Designing a minibinder for a Micrococcales maleylpyruvate isomerase domain protein

The starting design is a 92-residue minibinder that sits on its target through its third and fourth helices and the loop between them. The target is a mycothiol-dependent maleylpyruvate isomerase metal-binding domain-containing protein from Micrococcales.

Target: MAMTGTSPLAPPDVEEVRRDARAALDAVTTAARSLDDTDLAGPSALPGWSRSHVLAHVTAIGEAMARQAERAARGELVEVYDGGAVGREAGIQTGARRTVAEHAAALESLAERLDAAWPAPGSTGWDAPVTYRDGTVADALVAWWREARIHAVDLDAGIGLDTWPRLLGLHLLDFLGVRLTDDVVVEVAEEPARLRVGPGGLRLAAEPGASPHAETPVGSDPGFDAHDGVVVRGRLTDVAAWLAGRTPDAEPDTFRAGEPAPLPEIGPWPSPYSPPR

Starting design: MPLTLDELVRLLAERSGLSEEDVRRVWREFQEYRRRRPKSEEADREDIDAFFWMIAKARRRRGLSGAPGLMTEDQYEFLFERVYDVMLRELR

This is the structural model for those sequences.
């Protein structure tokens, strides 16, 4: 039955996110098994990290999020990582020395742990607080989902941007919008509505030629000066990849006041000290 | 173990794609910025975020695009902690 599509502003459905995160982890595990030790030592798409570093990171962040969910189920708030950022970096360097077989085993163990750690569908357990970004277990799932999907591509082992579902693309526009100094209008084929992305996250944009103030005096030109923003046009996955600091498959077309322009520069990753919205 | 300033500069250059000279220039700009800032834990964290925006602006001035050196939450948090540690020792 044809239904109107889910609003681009609707929060992600937890069960859909859970399934997609598992699919991402399964893809990473399969890709890891396809590598040999020379491949592992080779570069990933992340500057300065080998494929083995990427796999070690995926395992580490997955275990951290599983721990958040497990402890939240017991009413406990715990640090995201033992030893803080220094301990995490050391753990990534240690994990980067794993063989293919050791990585595959760690990822398989992680998948089982995460499946056991997540609350049952519809449980109030999804609302339980965690330390991660002062959020809930649902926020930990969403964070794991971002990491799994993004780093699957970063692995540079045959997993492409085409694996990113619409739900993830929209979430990334919302989550990563803070990397922009000013709002941009985003036009993607996947969404009939024009989107606005910026420091306040993802919102709907006004229709072209429509004034949010409703009136333009006769004889005036409300043109591009009245809407002096940037328009980014492309596939949803390419726009999301750009905001994530990754190379799009096809660079989005960008316009300022209707004229071709370069993509805006993006700032740092969203601060870990800012709660998710 | 804590990084020296020289080690931090090298790390930031590797992760940002900027030269060490450019990173040092941003660090000096950050020193000046910090001079007028309150010295509280909350302000210190805000200042580190501002530092990474200065890095992003420096990348823009060099025409760098597509592959920023700050690509994951883990990398940002790690670099954040390193900058924070050096800031507290060097820019009190």

The binder's third helix lies mainly along the target loop from Glu265 to Tyr273, while its fourth presents acidic side chains to target Arg88, Arg133 and Arg146. All structures and effects on binding here are computed, not measured. Each trial changes the parent sequence, the best design so far. Changed residues are the binder's, and the partners they touch are the target's.

1. What does Gln75→Trp/Glu77→Gln do? Gln75 grazes target Trp49, while Glu77 forms a salt bridge with Arg88 and rests on Pro272. Result: The variant is predicted to bind more weakly, with no reliable pose. Added bulk or lost charge could be responsible.

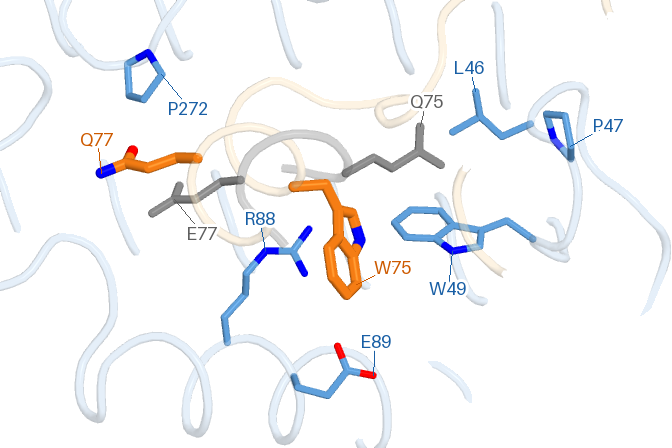
Gln75→Trp/Glu77→Gln near target Trp49, Arg88 and Pro272, with old side chains gray, new ones orange and target residues blue. The close-ups each come from a single predicted structure, whose polar contacts are dashed; the text goes by what most predictions agree on, which may be fewer bonds.

2. How does Arg45→Tyr/Gln75→Pro fare? The old residues only brush target Tyr273 and Trp49, respectively. Result: It ranks lower, and its placement is uncertain. Such light contacts explain little, but proline may disrupt the fourth helix.

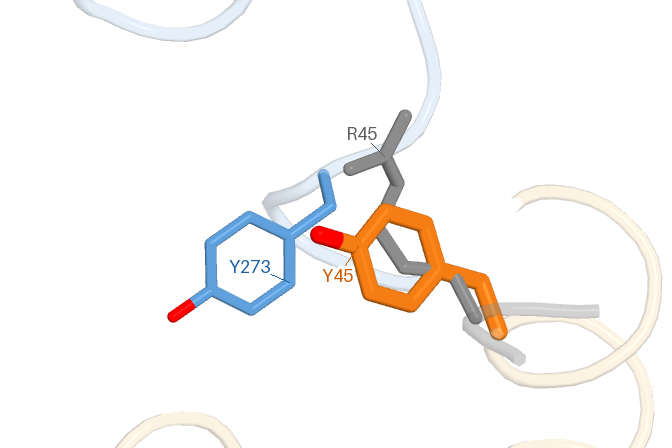
Arg45→Tyr beside target Tyr273.

3. What about Met71→Asp/Glu73→Phe? Met71, in the loop, lies against target Leu46 and Arg246. Glu73 hydrogen-bonds to Tyr132 and pairs with Arg133 and Arg146, but sits near the like-charged Glu147. Result: Predicted affinity is higher, and this becomes the parent sequence. Asp71 keeps a backbone hydrogen bond to Arg246 and adds a salt bridge with Arg179, while Phe73 meets Trp269 and Pro272. The new bridge may outweigh those lost, though neither change is tested alone.

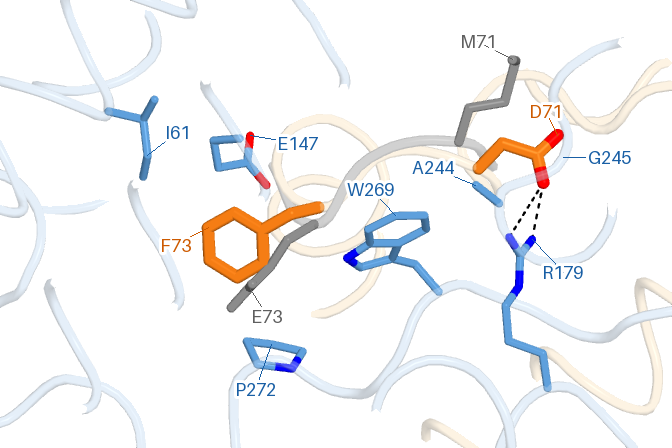
Met71→Asp/Glu73→Phe among target Arg179, Gly245, Trp269 and Pro272.

4. Does Asp49→Gln/Glu77→Asp matter? Asp49 hydrogen-bonds to target Ser271, and Glu77 now just rests on Pro272. Result: The pair comes out ahead in the prediction and is carried forward. Gln49 hydrogen-bonds to the backbone of Trp269, Asp77 stays on Pro272, and binder Phe73 shifts toward Glu147. Glutamine's longer reach and ability to donate a hydrogen bond may suit this loop.

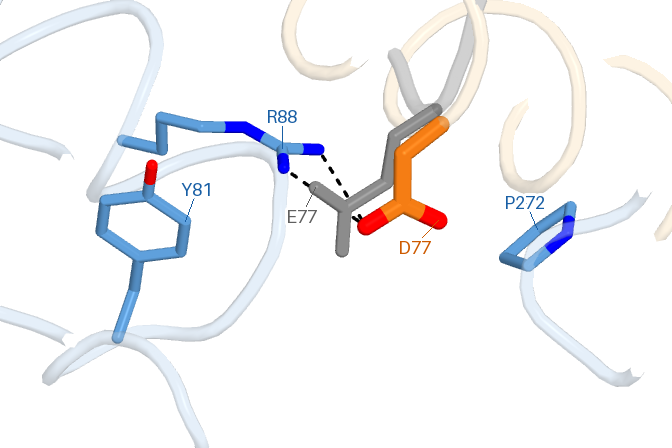
Glu77→Asp with target Tyr81, Arg88 and Pro272.

5. What follows from Trp53→Arg/Phe78→Ala? Trp53 covers target Arg179, Thr181, Gly267 and Pro268, and Phe78 leans on Ala85 and Glu89. Result: The variant is predicted to bind far more weakly and has no dependable pose. Losing both aromatic surfaces probably matters, and Arg53 could repel target Arg179.

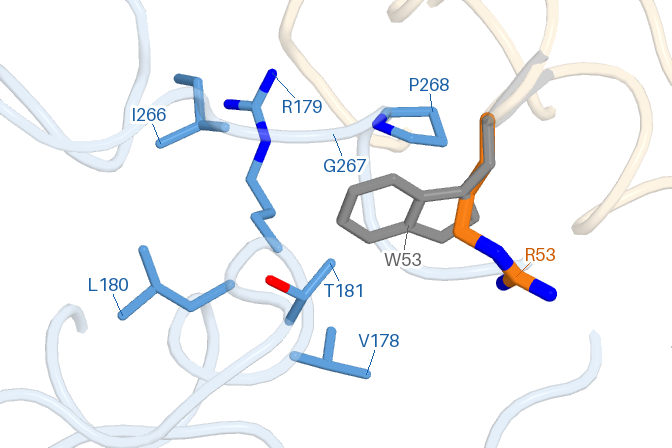
Trp53→Arg, laid onto the parent's pose, by target Arg179, Thr181 and Pro268.

6. Where does Gln49→Val/Asp71→Asn lead? Gln49 bonds to the backbone of target Trp269, and Asp71 pairs with Arg179. Result: It ranks much lower, without a trustworthy pose. Valine's side chain cannot hydrogen-bond and asparagine has no charge, so either loss could contribute.

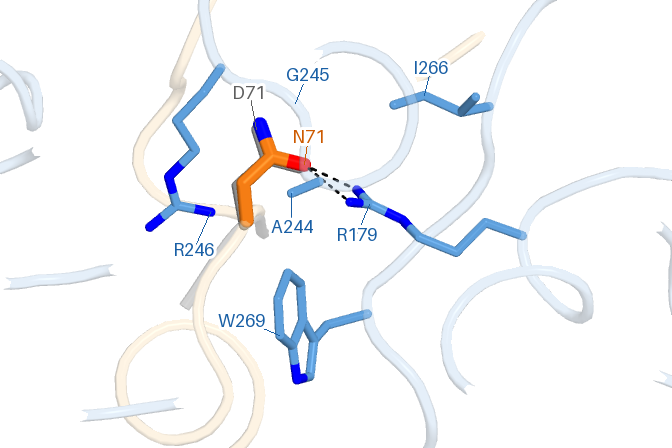
Asp71→Asn near target Arg179 and Arg246.

7. What happens with Trp53→Ile/Asp71→Lys? Both old residues contact target Arg179, one by packing and one by charge. Result: Predicted affinity is far lower, and the binder's position is unresolved. Isoleucine offers less surface, and lysine likely brings repulsion in place of attraction.

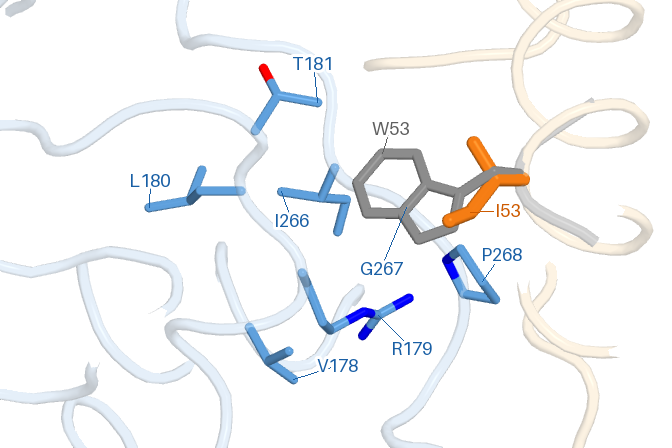
Trp53→Ile, superimposed on the parent's pose, near target Arg179 and Pro268.

8. How does Ala56→Val/Phe73→Ile compare? Ala56 skims target Ile266 and Gly267, while Phe73 sits against Ile61, Tyr132 and Glu147. Result: It comes out far behind in the prediction, with no clear placement. Valine may crowd the target loop, and both β-branched residues may fit their helices poorly.

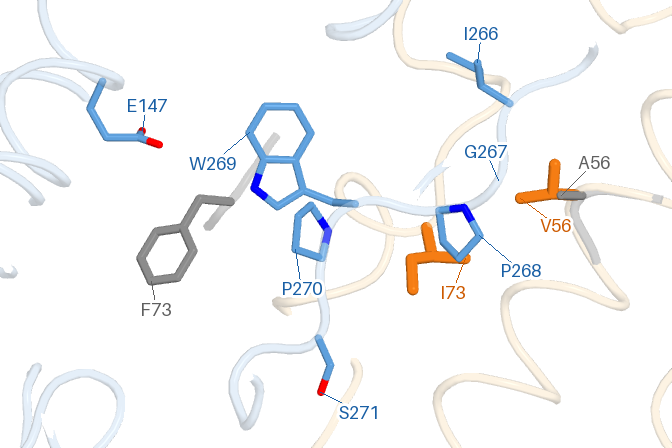
Ala56→Val/Phe73→Ile, laid onto the parent's pose, with target Glu147, Ile266 and Gly267.

9. What is the effect of Phe52→Asp/Phe80→Tyr? Phe52 rests on target Pro268, and Phe80 on Pro272 and Tyr273. Result: The pair is expected to hurt badly, and no credible pose emerges. Aromatic rings stack well on proline, so Asp52 is a plausible cause, although the added hydroxyl at 80 may also interfere.

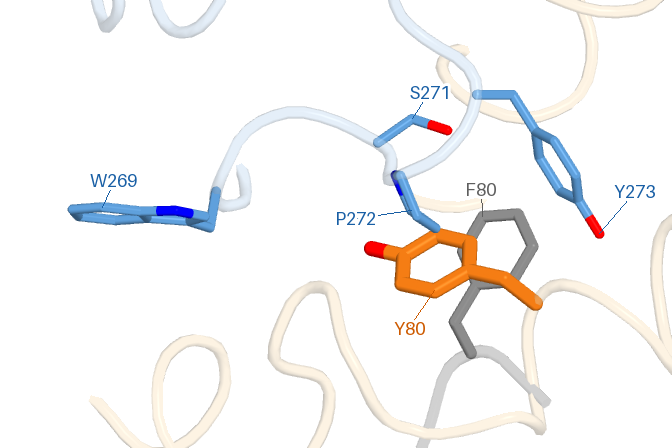
Phe80→Tyr beside target Pro272 and Tyr273.

10. What does Pro68→Lys/Asp77→Ser bring? Pro68, in the loop, touches target Pro47, and Asp77 touches Pro272. Result: The variant ranks lower. Ser77 still meets Pro272, but Lys68 finds no lasting partner, and binder Gln49 loses its hold on Trp269 and Ser271. A more flexible binder loop may let the interface shift.

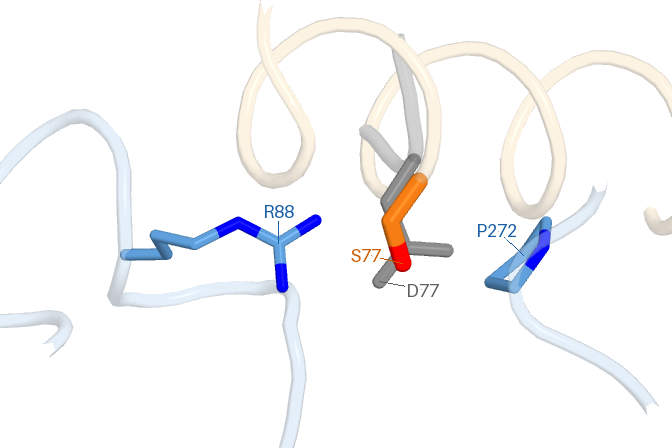
Asp77→Ser with target Arg88 and Pro272.

11. How about Arg45→Lys/Gln49→Leu? Arg45 now lies against target Tyr273, and Gln49 contacts Trp269 and Ser271. Result: Binding is predicted to be much weaker. Lys45 keeps its partner, but Leu49 only grazes Pro268, and binder Glu81 loses its hydrogen bond to Tyr273. This suggests that position 49 needs a polar tip.

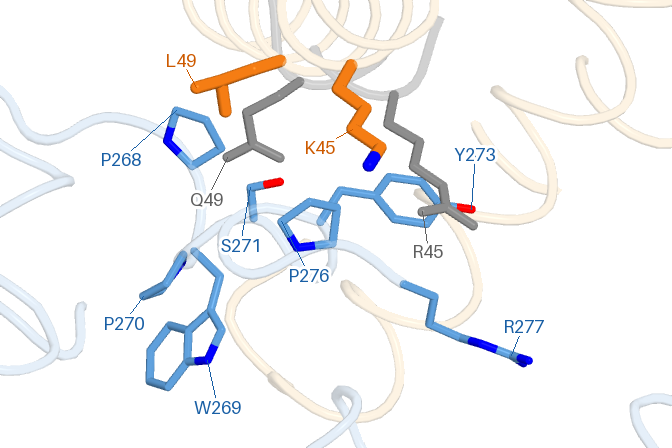
Arg45→Lys/Gln49→Leu along target Pro268, Trp269, Ser271 and Tyr273.

12. What if the changes are Gln49→Leu/Arg60→Gln? Gln49 bonds to target Trp269, and Arg60 forms a salt bridge with Glu265. Result: This ranks far lower, and the pose is in doubt. Leu49 is shared with the previous trial, which casts suspicion on it, but losing the salt bridge could also count.

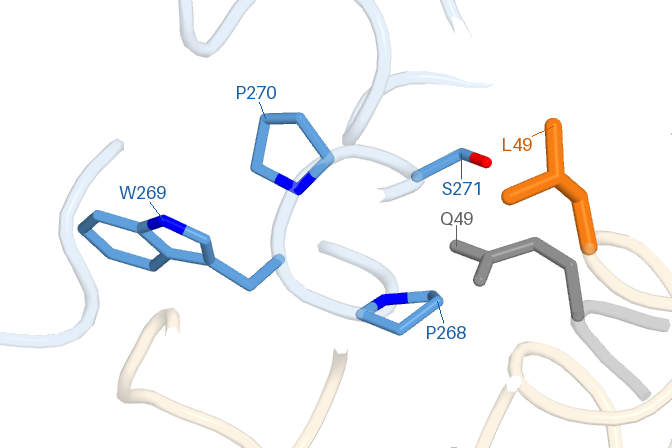
Gln49→Leu near target Pro268, Trp269 and Ser271.

13. How does Phe52→Tyr/Asp74→Glu perform? Phe52 contacts target Pro268, while Asp74 hydrogen-bonds to His57 and Tyr81 and pairs with Arg88. Result: Predicted affinity is much lower, with no settled pose. Both changes are conservative, so there may be little room for an extra hydroxyl or a longer acid.

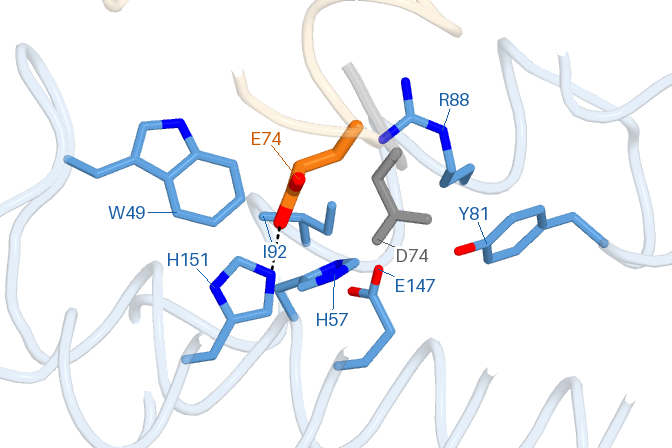
Asp74→Glu among target His57, Tyr81 and Arg88.

14. What comes of Leu70→Lys/Asp74→Phe? Leu70 hardly reaches target Trp269, whereas Asp74 is held by His57, Tyr81 and Arg88. Result: The changes are expected to hurt greatly, and the binder cannot be reliably placed. A bulky nonpolar ring probably suits that polar site poorly, and Lys70 adds positive charge near an arginine-rich surface.

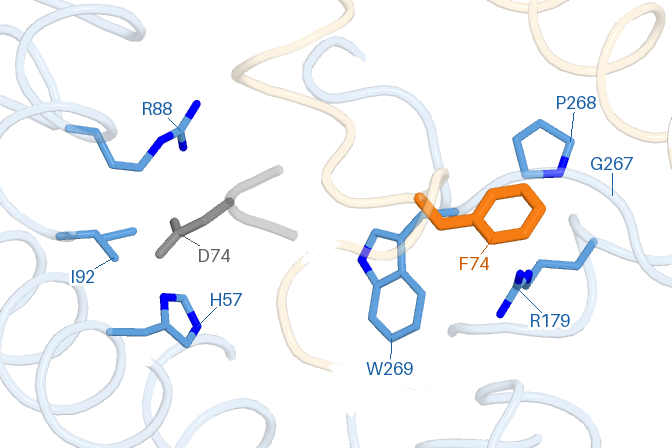
Asp74→Phe, laid onto the parent's pose, near target His57 and Arg88.

15. What does Trp53→Leu/Asp71→Glu yield? Trp53 spans target Arg179 and Pro268, and Asp71 engages Arg179 and Arg246. Result: It falls far behind in the prediction, and its pose is uncertain. Retaining hydrophobicity and charge is apparently insufficient, so ring shape or acid length may matter.

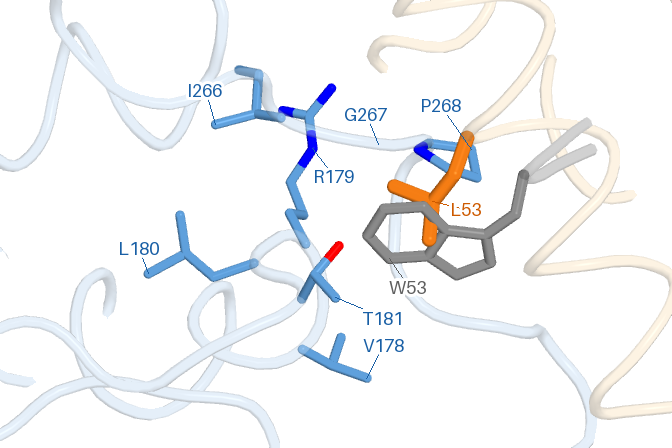
Trp53→Leu by target Arg179, Thr181 and Pro268.

16. What does Phe73→Glu/Gln75→Asn do? Phe73 lies against target Ile61, Tyr132 and Glu147, and Gln75 now rests on Trp49. Result: The variant is predicted to bind far more tightly and is kept. Glu73, the starting residue, regains Tyr132, Arg133 and Arg146 despite the nearby Glu147. Asn75 stays on Trp49 and hydrogen-bonds to Arg88. Elsewhere, binder Met1 meets Ala85, Val86 and Glu89, while binder Asp74 lets go of His57. The added polar bonds likely contribute, and the gain in trial 3 may have come despite Phe73.

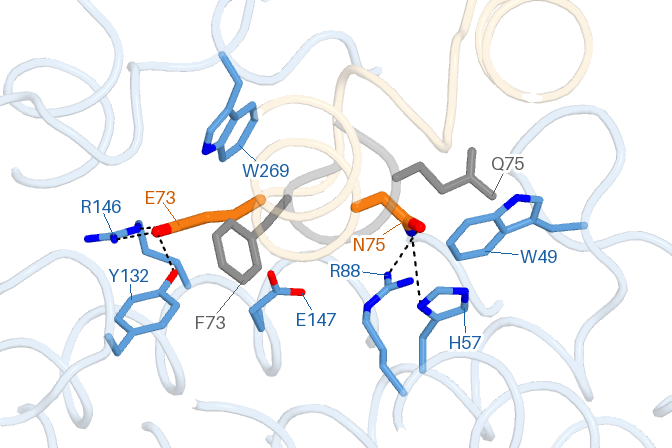
Phe73→Glu/Gln75→Asn among target Trp49, Arg88, Tyr132 and Arg146.

The best design overall comes from trial 16. It carries Asp49→Gln/Met71→Asp/Gln75→Asn/Glu77→Asp, ranks far higher than the start and has a confidently predicted interface.

Final design: MPLTLDELVRLLAERSGLSEEDVRRVWREFQEYRRRRPKSEEADREDIQAFFWMIAKARRRRGLSGAPGLDTEDNYDFLFERVYDVMLRELR

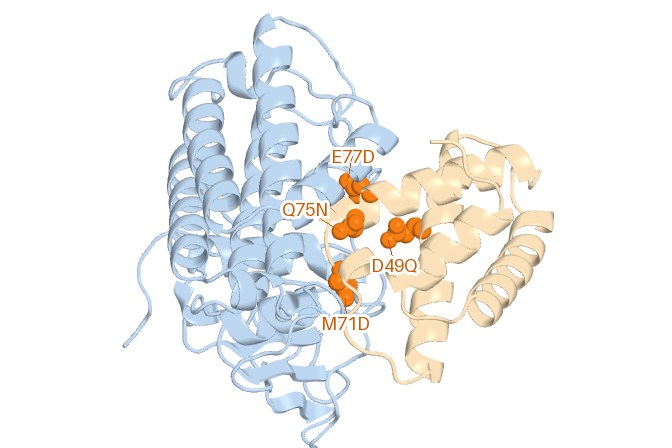
The final complex, with the target pale blue, the binder pale orange and side chains that differ from the start as orange spheres.

What does this target want? The predictions favor acids facing its arginines: binder Asp71 at Arg179, Glu73 at Arg133 and Arg146, Asp74 at Arg88, and Asp77 at Arg133. They favor binder aromatics along the target's proline-rich loop, with Phe52, Trp53 and Tyr76 on Pro268 and Phe80 on Pro272, plus Phe78 against the helix bearing Ala85. Amides at binder positions 49 and 75 supply hydrogen bonds, and binder Arg60 complements target Glu265.

The predictions argue against nonpolar residues at binder position 49, replacing Trp53 or Phe52, neutralizing or lengthening the acids at 71 and 74, and putting proline or a bulky ring at 75. Because every trial combines changes, these preferences for individual positions remain inferences.